Side-chain replacements in a minibinder against a glucose-6-phosphate 1-dehydrogenase-like protein

The target was a glucose-6-phosphate 1-dehydrogenase-like protein from Palaemonidae.

Target sequence: MGVQAEVVHVFVLIGASGDLARKKIYPTLFQLYKKELLPKNLAIIGYSRADVSLSHIRKRCVIDISSDEEETYEKFWLINFFIKGSYENERDFEFLNHYIYKTVSKRTNRLFYLALPPTLFEVVTSNIKRNCMQKGSVDWTRVIVEKPFGKDSESAAKLFKHLASLFKQEEVYLIDHYLGKEMVENIIYLR

Starting binder sequence: DEDDDDEDEEEEEERRRRREEDEEDILRIMIAIVMVFKPADVAREILREIEEERRRRRRRRRRRR

Structure prediction before any mutation:
């Protein structure tokens, strides 16, 4: 019978072996997991070019665990997986898409979080658009990108133009110093 | 000799500042993820609760003075 009918959510952490991931993204995901604010049917896929294991990533994460949280912490890591892949090689993103479709579920809502240096944003978002989108379905693919600042405004404007050429407005979520100020204010306003 | 006290105080203040920045970043990331996965009305309620908790933490830190 159609037991596959329920949509599985997928969080793809691009840059899973890096400092942003270990210091902030995995800790945030664990906090959301504890608060039961993540989808019930979720897979978290760490993606990185580093030749490491999920165990290595877990060991390096900066997560503060109290004694009454140990069971929840173990359960959290059971929904985590790791895929080694290049950021520049389109075929590695084809493999990632295939893995999600064949191994996780045919029906998925996919969030890509780019925990990467800004110099990689353009190539990675292009590879996601080309290889990881889902045609003819109500299932969504969305991208979170951190606004890369302190550098030059020309590079930021080029990135934003690139993103707009690839994605609809509702598919891209930007985070900046003020907690993605526009997102927070829009939520408050729409209420 | 007396410089040790000043250096320790600067190191502790730097560690405290770094922790506060990390907490702010974690909140930003949490907001973004909630907004992606949850319907807008649910996300708004969740974010309100998160912001209220943050305000309580700031009050507790100030009271330690």
């Amino acid at each position: 019978m159609g037991v596959q009918a329920e949509v599985v959510h997928v969080f793809v952490l691009i840059g899973a072996s890096g400092d942003l991931a270990r210091k902030k993204i995995y800790p945030t995901l664990f906090q959301l997991y504890k608060k039961e604010l993540l989808p019930k049917n979720l897979a978290i896929i760490g993606y990185s070019r580093a030749d490491v294991s999920l165990s290595h990533i877990r060991k390096r994460c900066v997560i503060d665990i109290s004694s009454d949280e140990e069971e929840t912490y173990e359960k959290f890591w059971l929904i985590n997986f790791f895929i080694k892949g290049s950021y520049e090689n389109e075929r590695d993103f084809e493999f990632l898409n295939h893995y999600i479709y064949k191994t996780v579920s045919k029906r998925t809502n996919r969030l890509f979080y780019l925990a990467l240096p800004p110099t990689l944003f353009e190539v990675v978002t292009s590879n996601i658009k080309r290889n990881c989108m889902q045609k003819g379905s109500v299932d969504w693919t969305r991208v979170i990108v951190e606004k890369p600042f302190g550098k030059d405004s020309e590079s930021a404007a080029k990135l934003f133009k690139h993103l707009a050429s690839l994605f609809k407005q509702e598919e891209v979520y930007l985070i900046d110093h003020y907690l993605g100020k526009e997102m927070v204010e829009n939520i408050i306003y729409l209420r | 000799d007396e410089d040790d006290d000043d250096e320790d105080e600067e190191e502790e203040e730097e560690r405290r500042r770094r922790r506060e920045e990390d907490e702010e970043d974690i909140l930003r990331i949490m907001i973004a993820i909630v907004m992606v996965f949850k319907p807008a009305d649910v996300a708004r309620e969740i974010l309100r609760e998160i912001e209220e908790e943050r305000r309580r933490r700031r009050r507790r830190r100030r009271r330690r003075r």

Nothing was measured experimentally; all structures and binding effects were computational predictions.

The first variant, with isoleucine in place of binder Met30 and valine in place of Ala32, was predicted to be neutral. Both sites lay in the first helix. Methionine had rested against target Thr28 and Leu32, which the shorter isoleucine only grazed, while valine reached target Ile144 as well as Ile175. These shifts may have cancelled, and the starting design was retained.

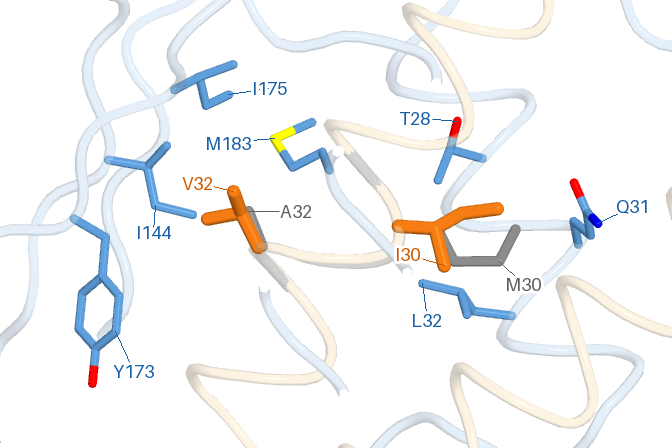
Isoleucine in place of Met30 and valine in place of Ala32 (old side chains gray, new orange), with target Thr28, Leu32, Ile144 and Ile175 in blue. Each close-up shows one of several predicted models, with close polar atoms joined by dashes; the text counts only contacts that most of the models share.

Introduced into the starting design, phenylalanines in place of Met35 and Leu47 produced no net change in predicted binding. Phe35 met target Val184 and Ile188, and Phe47, in the second helix, also reached Val184. Neither original residue had made much contact, yet the added hydrophobic packing brought no evident benefit and was not kept.

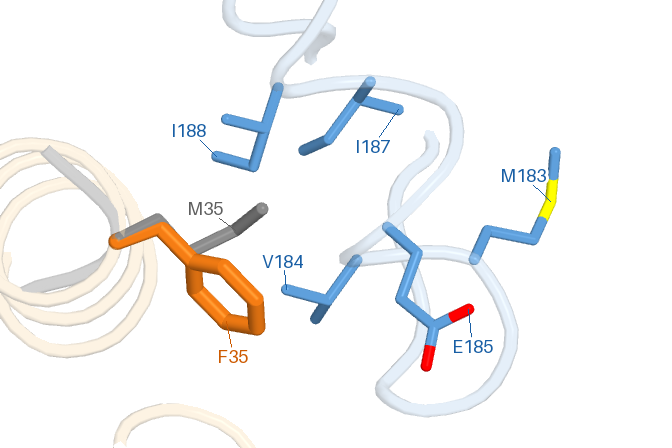
Phenylalanine in place of Met35, with target Val184, Ile187 and Ile188.

Putting histidine in place of Asp22 and phenylalanine in place of Ile31 improved predicted binding. Position 22 exchanged a salt bridge with target Lys24 for packing against it, and position 31 stayed on target Val184, although binder Lys38 left target Leu37. Either ring may have offered a better packing surface. This variant became the best design so far.

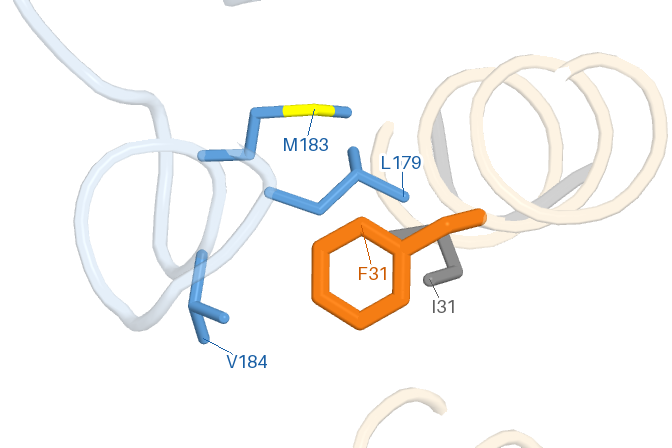
Phenylalanine in place of Ile31, with target Leu179, Met183 and Val184.

For valine in place of Ile26 and tryptophan in place of Phe31, the computed verdict was neutral. Position 26 shifted from target Lys24 to Thr28, and the bulky tryptophan only brushed target Val184 and Ile187. New contacts, from binder His22 to target Lys24 and binder Leu27 to target Met183, perhaps compensated. Neither replacement was kept.

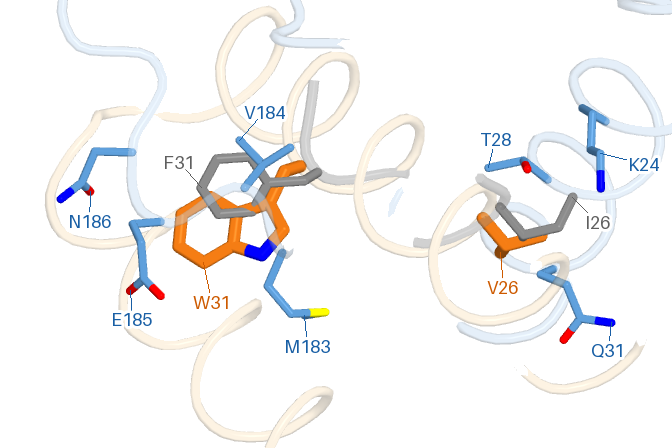
Valine in place of Ile26 and tryptophan in place of Phe31, with target Lys24, Thr28 and Val184.

In the best design so far, tyrosine in place of Arg28 and tryptophan in place of Ala32 produced a large loss in predicted binding. Tyrosine hydrogen-bonded to the target backbone at Asp176 and His177, and tryptophan extended beyond target Ile175 to Tyr173 and Met183. However, binder His22 and Ile29 both lost their packing against target Lys24, suggesting that the large rings displaced the helix.

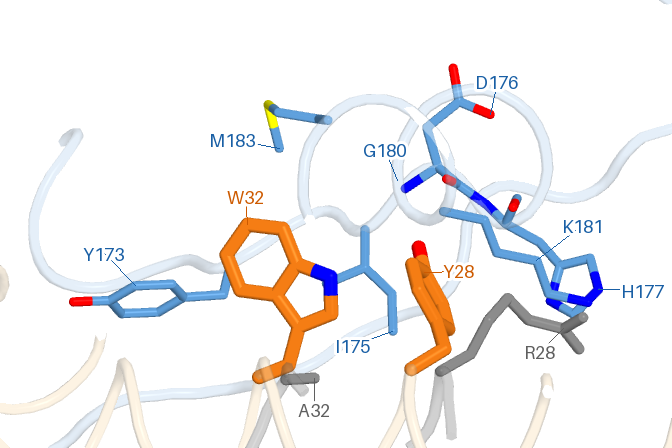
Tyrosine in place of Arg28 and tryptophan in place of Ala32, with target Tyr173, Ile175, Asp176 and His177.

Introducing lysines in place of Arg44 and Glu53 gave a steep decline in modelled binding. These second-helix residues had respectively lain against target Val184 and formed a salt bridge with target Lys35. Neither lysine held a lasting contact, and binder Ile29 left target Lys24. Charge reversal near Lys35 was a plausible cause, though inseparable from the loss of the arginine.

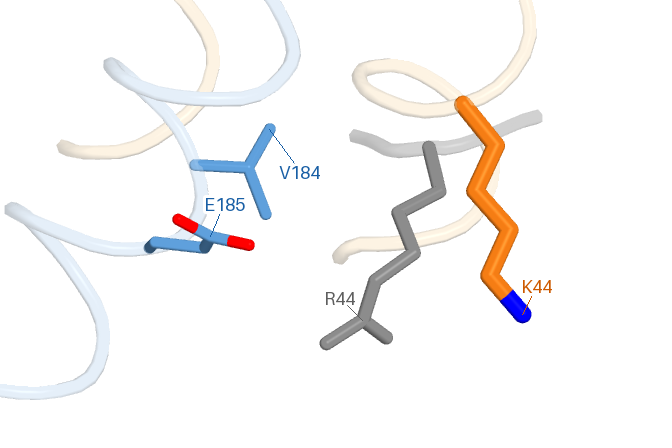
Lysine in place of Arg44, with target Val184 and Glu185.

Valine in place of Ala32 with leucine in place of Phe37 was assessed as a predicted loss. The smaller leucine retained target Pro39, Leu111 and Trp140 but gave up His9, Phe11 and Leu38. Because Val32 gained contacts and had been tolerated earlier, poorer filling of this aromatic-lined pocket was the likelier explanation.

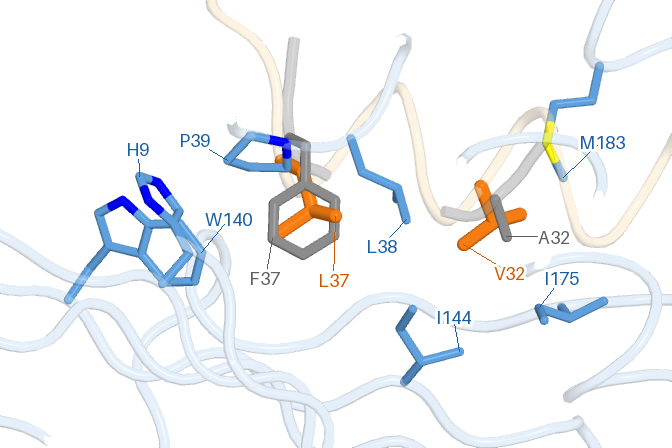
Valine in place of Ala32 and leucine in place of Phe37, with target His9, Pro39, Trp140 and Ile175.

Added to the best design so far, valine in place of Ile26 and methionine in place of Phe31 left predicted binding about level. Valine again favored target Thr28 over Lys24, and the flexible methionine lay on target Met183 instead of Val184. Both sites appeared to accept alternative hydrophobic residues, but neither replacement was adopted.

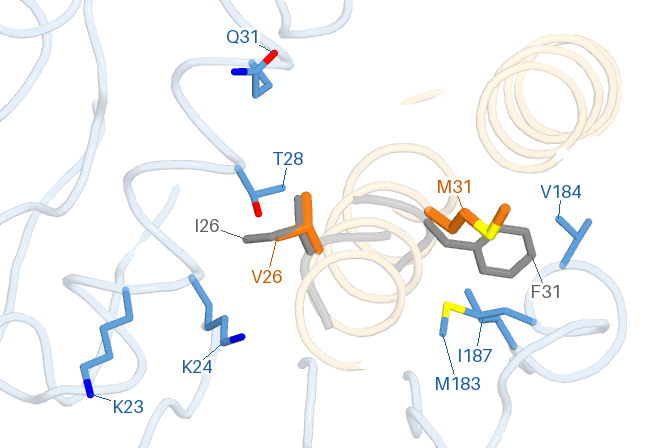
Valine in place of Ile26 and methionine in place of Phe31, with target Lys24, Thr28, Met183 and Val184.

With lysine in place of Asp25 and tyrosine in place of Arg54, predicted binding improved. Aspartate had formed a salt bridge with target Lys24; the longer lysine ran alongside target Lys24 and His177 and paired with Glu146. Binder Arg28 left target Ile175 and hydrogen-bonded to the backbone of Tyr178, while binder Lys38 regained target Leu37. Position 54 had no stable target contact before or after, which pointed toward Lys25 without isolating it. Both replacements were carried forward.

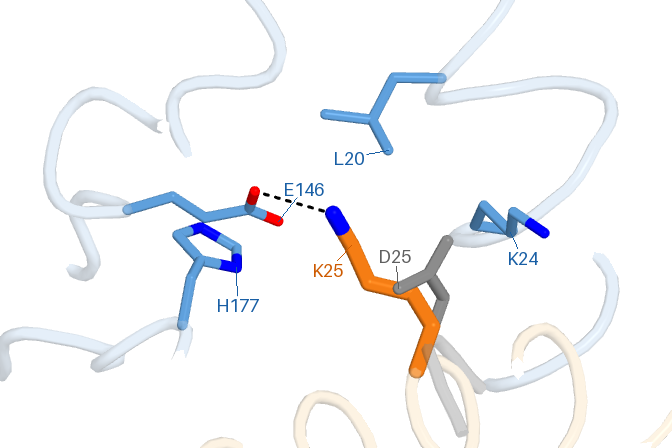
Lysine in place of Asp25, with target Lys24, Glu146 and His177.

The prediction for arginine in place of binder Glu24 and tyrosine in place of Lys38 was neutral. Position 24 only skimmed target Leu179 with either charge. In the binder's loop, tyrosine preserved the packing against target Leu37 and added a hydrogen bond to its backbone, possibly just replacing one to water. The pair was set aside.

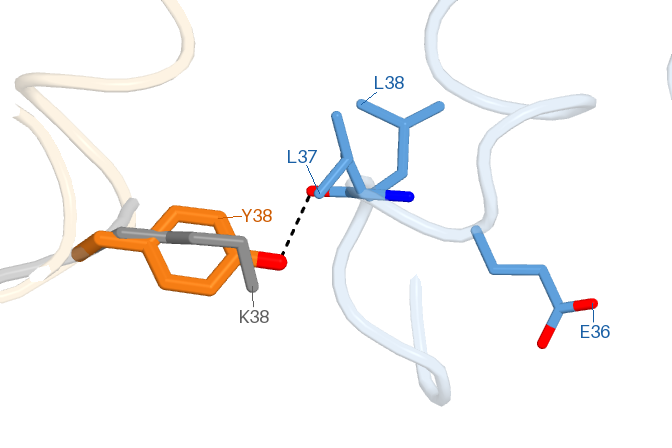
Tyrosine in place of Lys38, with target Glu36, Leu37 and Leu38.

Introduced with leucine in place of Ile50, tyrosine in place of Lys38 again produced no net change in computed binding. Its backbone bond recurred, and Leu50 sat more firmly against target Lys35 and Leu37, but binder Arg28 lost its bond to target Tyr178. The best design so far stood.

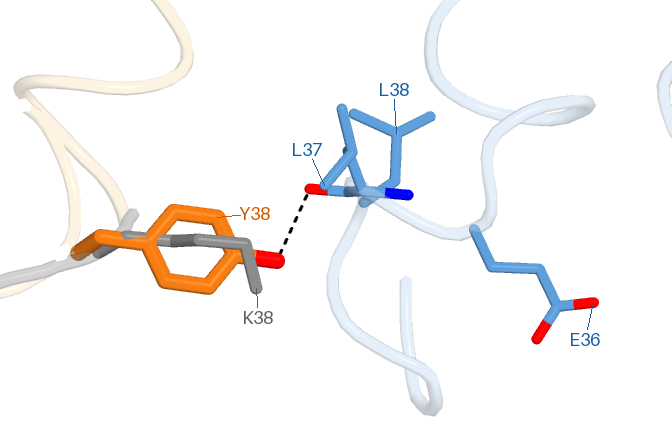
Tyrosine in place of Lys38, shown with target Glu36 through Leu38.

Putting alanine in place of Val36 and arginine in place of Glu51 gave no appreciable shift in predicted binding. Alanine surrendered packing against target Trp140, Arg142 and Ile144 but kept Leu111, Tyr173 and the backbone hydrogen bond to Arg142, which may have sufficed. Position 51 lost only a glancing contact with target Val184. Neither replacement was retained.

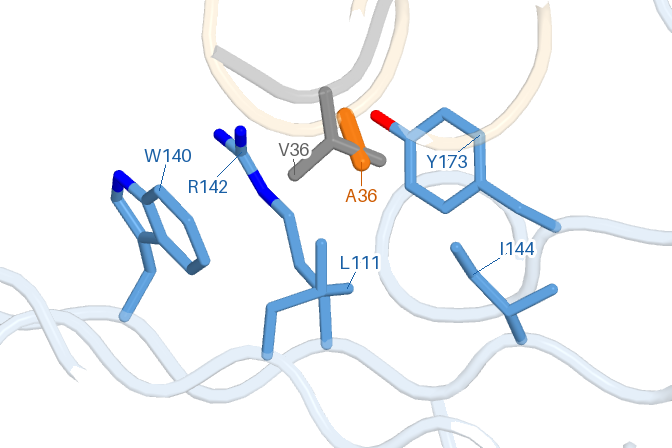
Alanine in place of Val36, with target Leu111, Trp140, Arg142, Ile144 and Tyr173.

Arginine in place of binder Glu24 with alanine in place of Val36 also returned a neutral prediction and was not adopted. Arginine remained peripheral, near target Met183, and alanine kept the same reduced contacts. This reinforced the inference that much of valine's packing was dispensable.

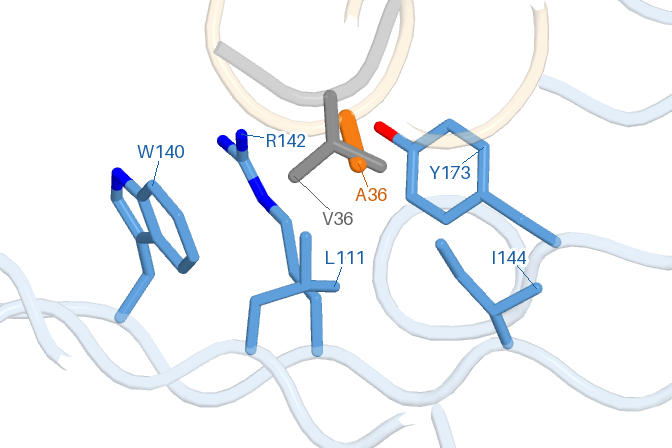
Alanine in place of Val36, with target Leu111, Arg142 and Tyr173.

In the best design so far, valine in place of Lys25 and glutamine in place of Phe31 produced little change in expected binding. Valine kept target Lys24 but lost His177 and the Glu146 salt bridge, while position 31 moved from target Ile187, its partner by then, to Met183. The contacts did not explain this tolerance, which argued against an essential salt bridge. Lys25 and Phe31 stayed.

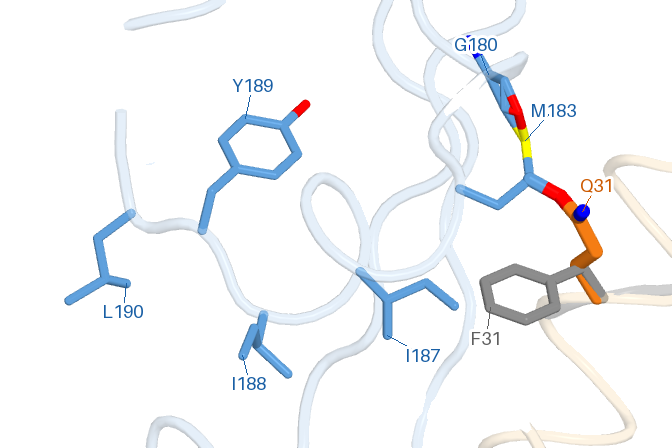
Glutamine in place of Phe31, with target Met183 and Ile187.

Introducing phenylalanine in place of Ile26 and arginine in place of Leu27 led to a decline in predicted binding. Phenylalanine kept target Lys24 and added Pro27, whereas binder position 27 had no persistent partner in either form. The contacts offered no clear cause.

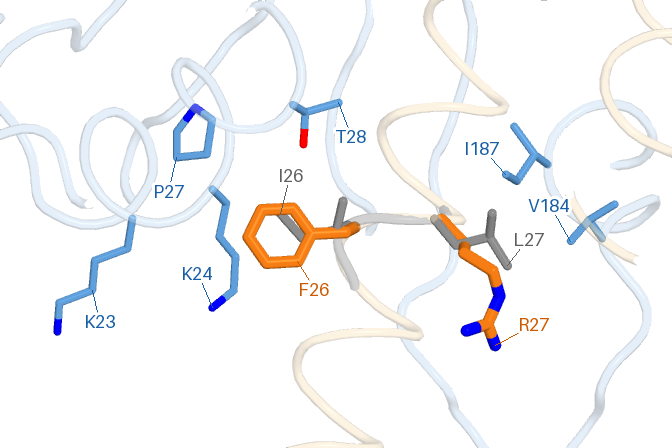
Phenylalanine in place of Ile26 and arginine in place of Leu27, with target Lys24, Pro27 and Thr28.

For glutamate in place of His22 and phenylalanine in place of Leu27, the computed verdict was a loss. Glutamate traded histidine's packing and hydrogen bond with target Lys24 for a salt bridge, and Phe27 found no stable partner. Binder Lys25 and Arg28 also lost their bonds to target Glu146 and Tyr178, respectively. An acid at position 22 may have disturbed this network, although replacing Leu27 had now twice accompanied a decline.

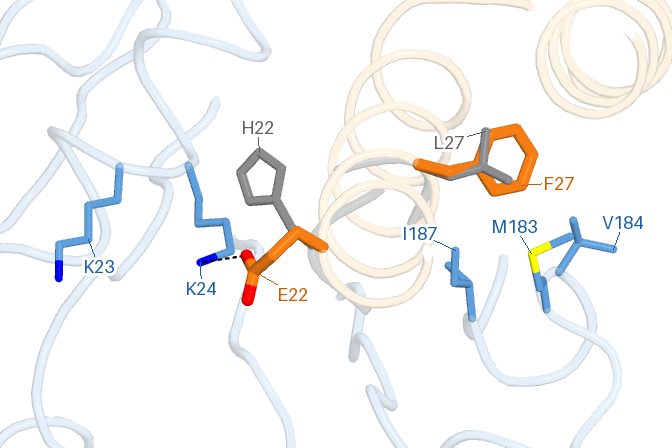
Glutamate in place of His22 and phenylalanine in place of Leu27, with target Lys24, Met183 and Val184.

The best design overall carried His22, Lys25, Phe31 and Tyr54. It was predicted to bind far better than the starting design, with a confidently modelled interface.

Final binder sequence: DEDDDDEDEEEEEERRRRREEHEEKILRIMFAIVMVFKPADVAREILREIEEEYRRRRRRRRRRR

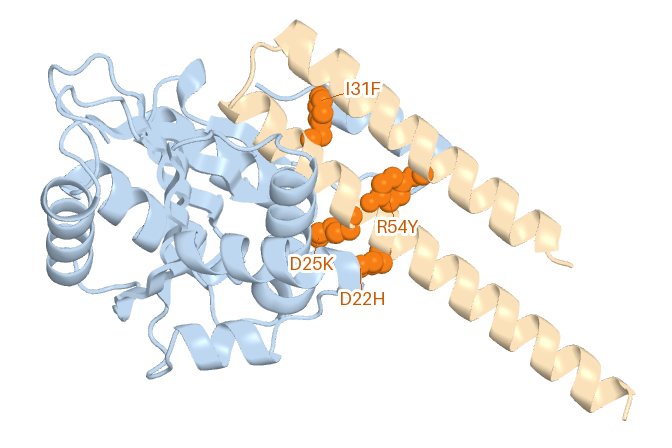
The final complex, with the target pale blue, the binder pale orange and side chains differing from the start as orange spheres.

Overall, the predictions favored a hydrophobic face on the binder's first helix: Ile29 against target Ile25 and Tyr113, Ile33 against target Phe11 and Leu32, a small residue at position 32 against target Ile175, and aromatic Phe37 among target His9, Phe11 and Trp140. At the polar end, they favored histidine at 22 and lysine at 25 over acids paired with target Lys24, alongside Arg28 against target His177. In the second helix, they favored keeping Arg44 and Glu53, which had met target Val184 and Lys35. Binder positions 24, 31, 36 and 38 tolerated the alternatives tried. Since replacements always came in pairs, the changes to avoid remained inferences: large rings at 28 and 32 together, lysines at 44 and 53 together, a smaller side chain at 37, and replacement of Leu27 combined with either a ring at 26 or an acid at 22.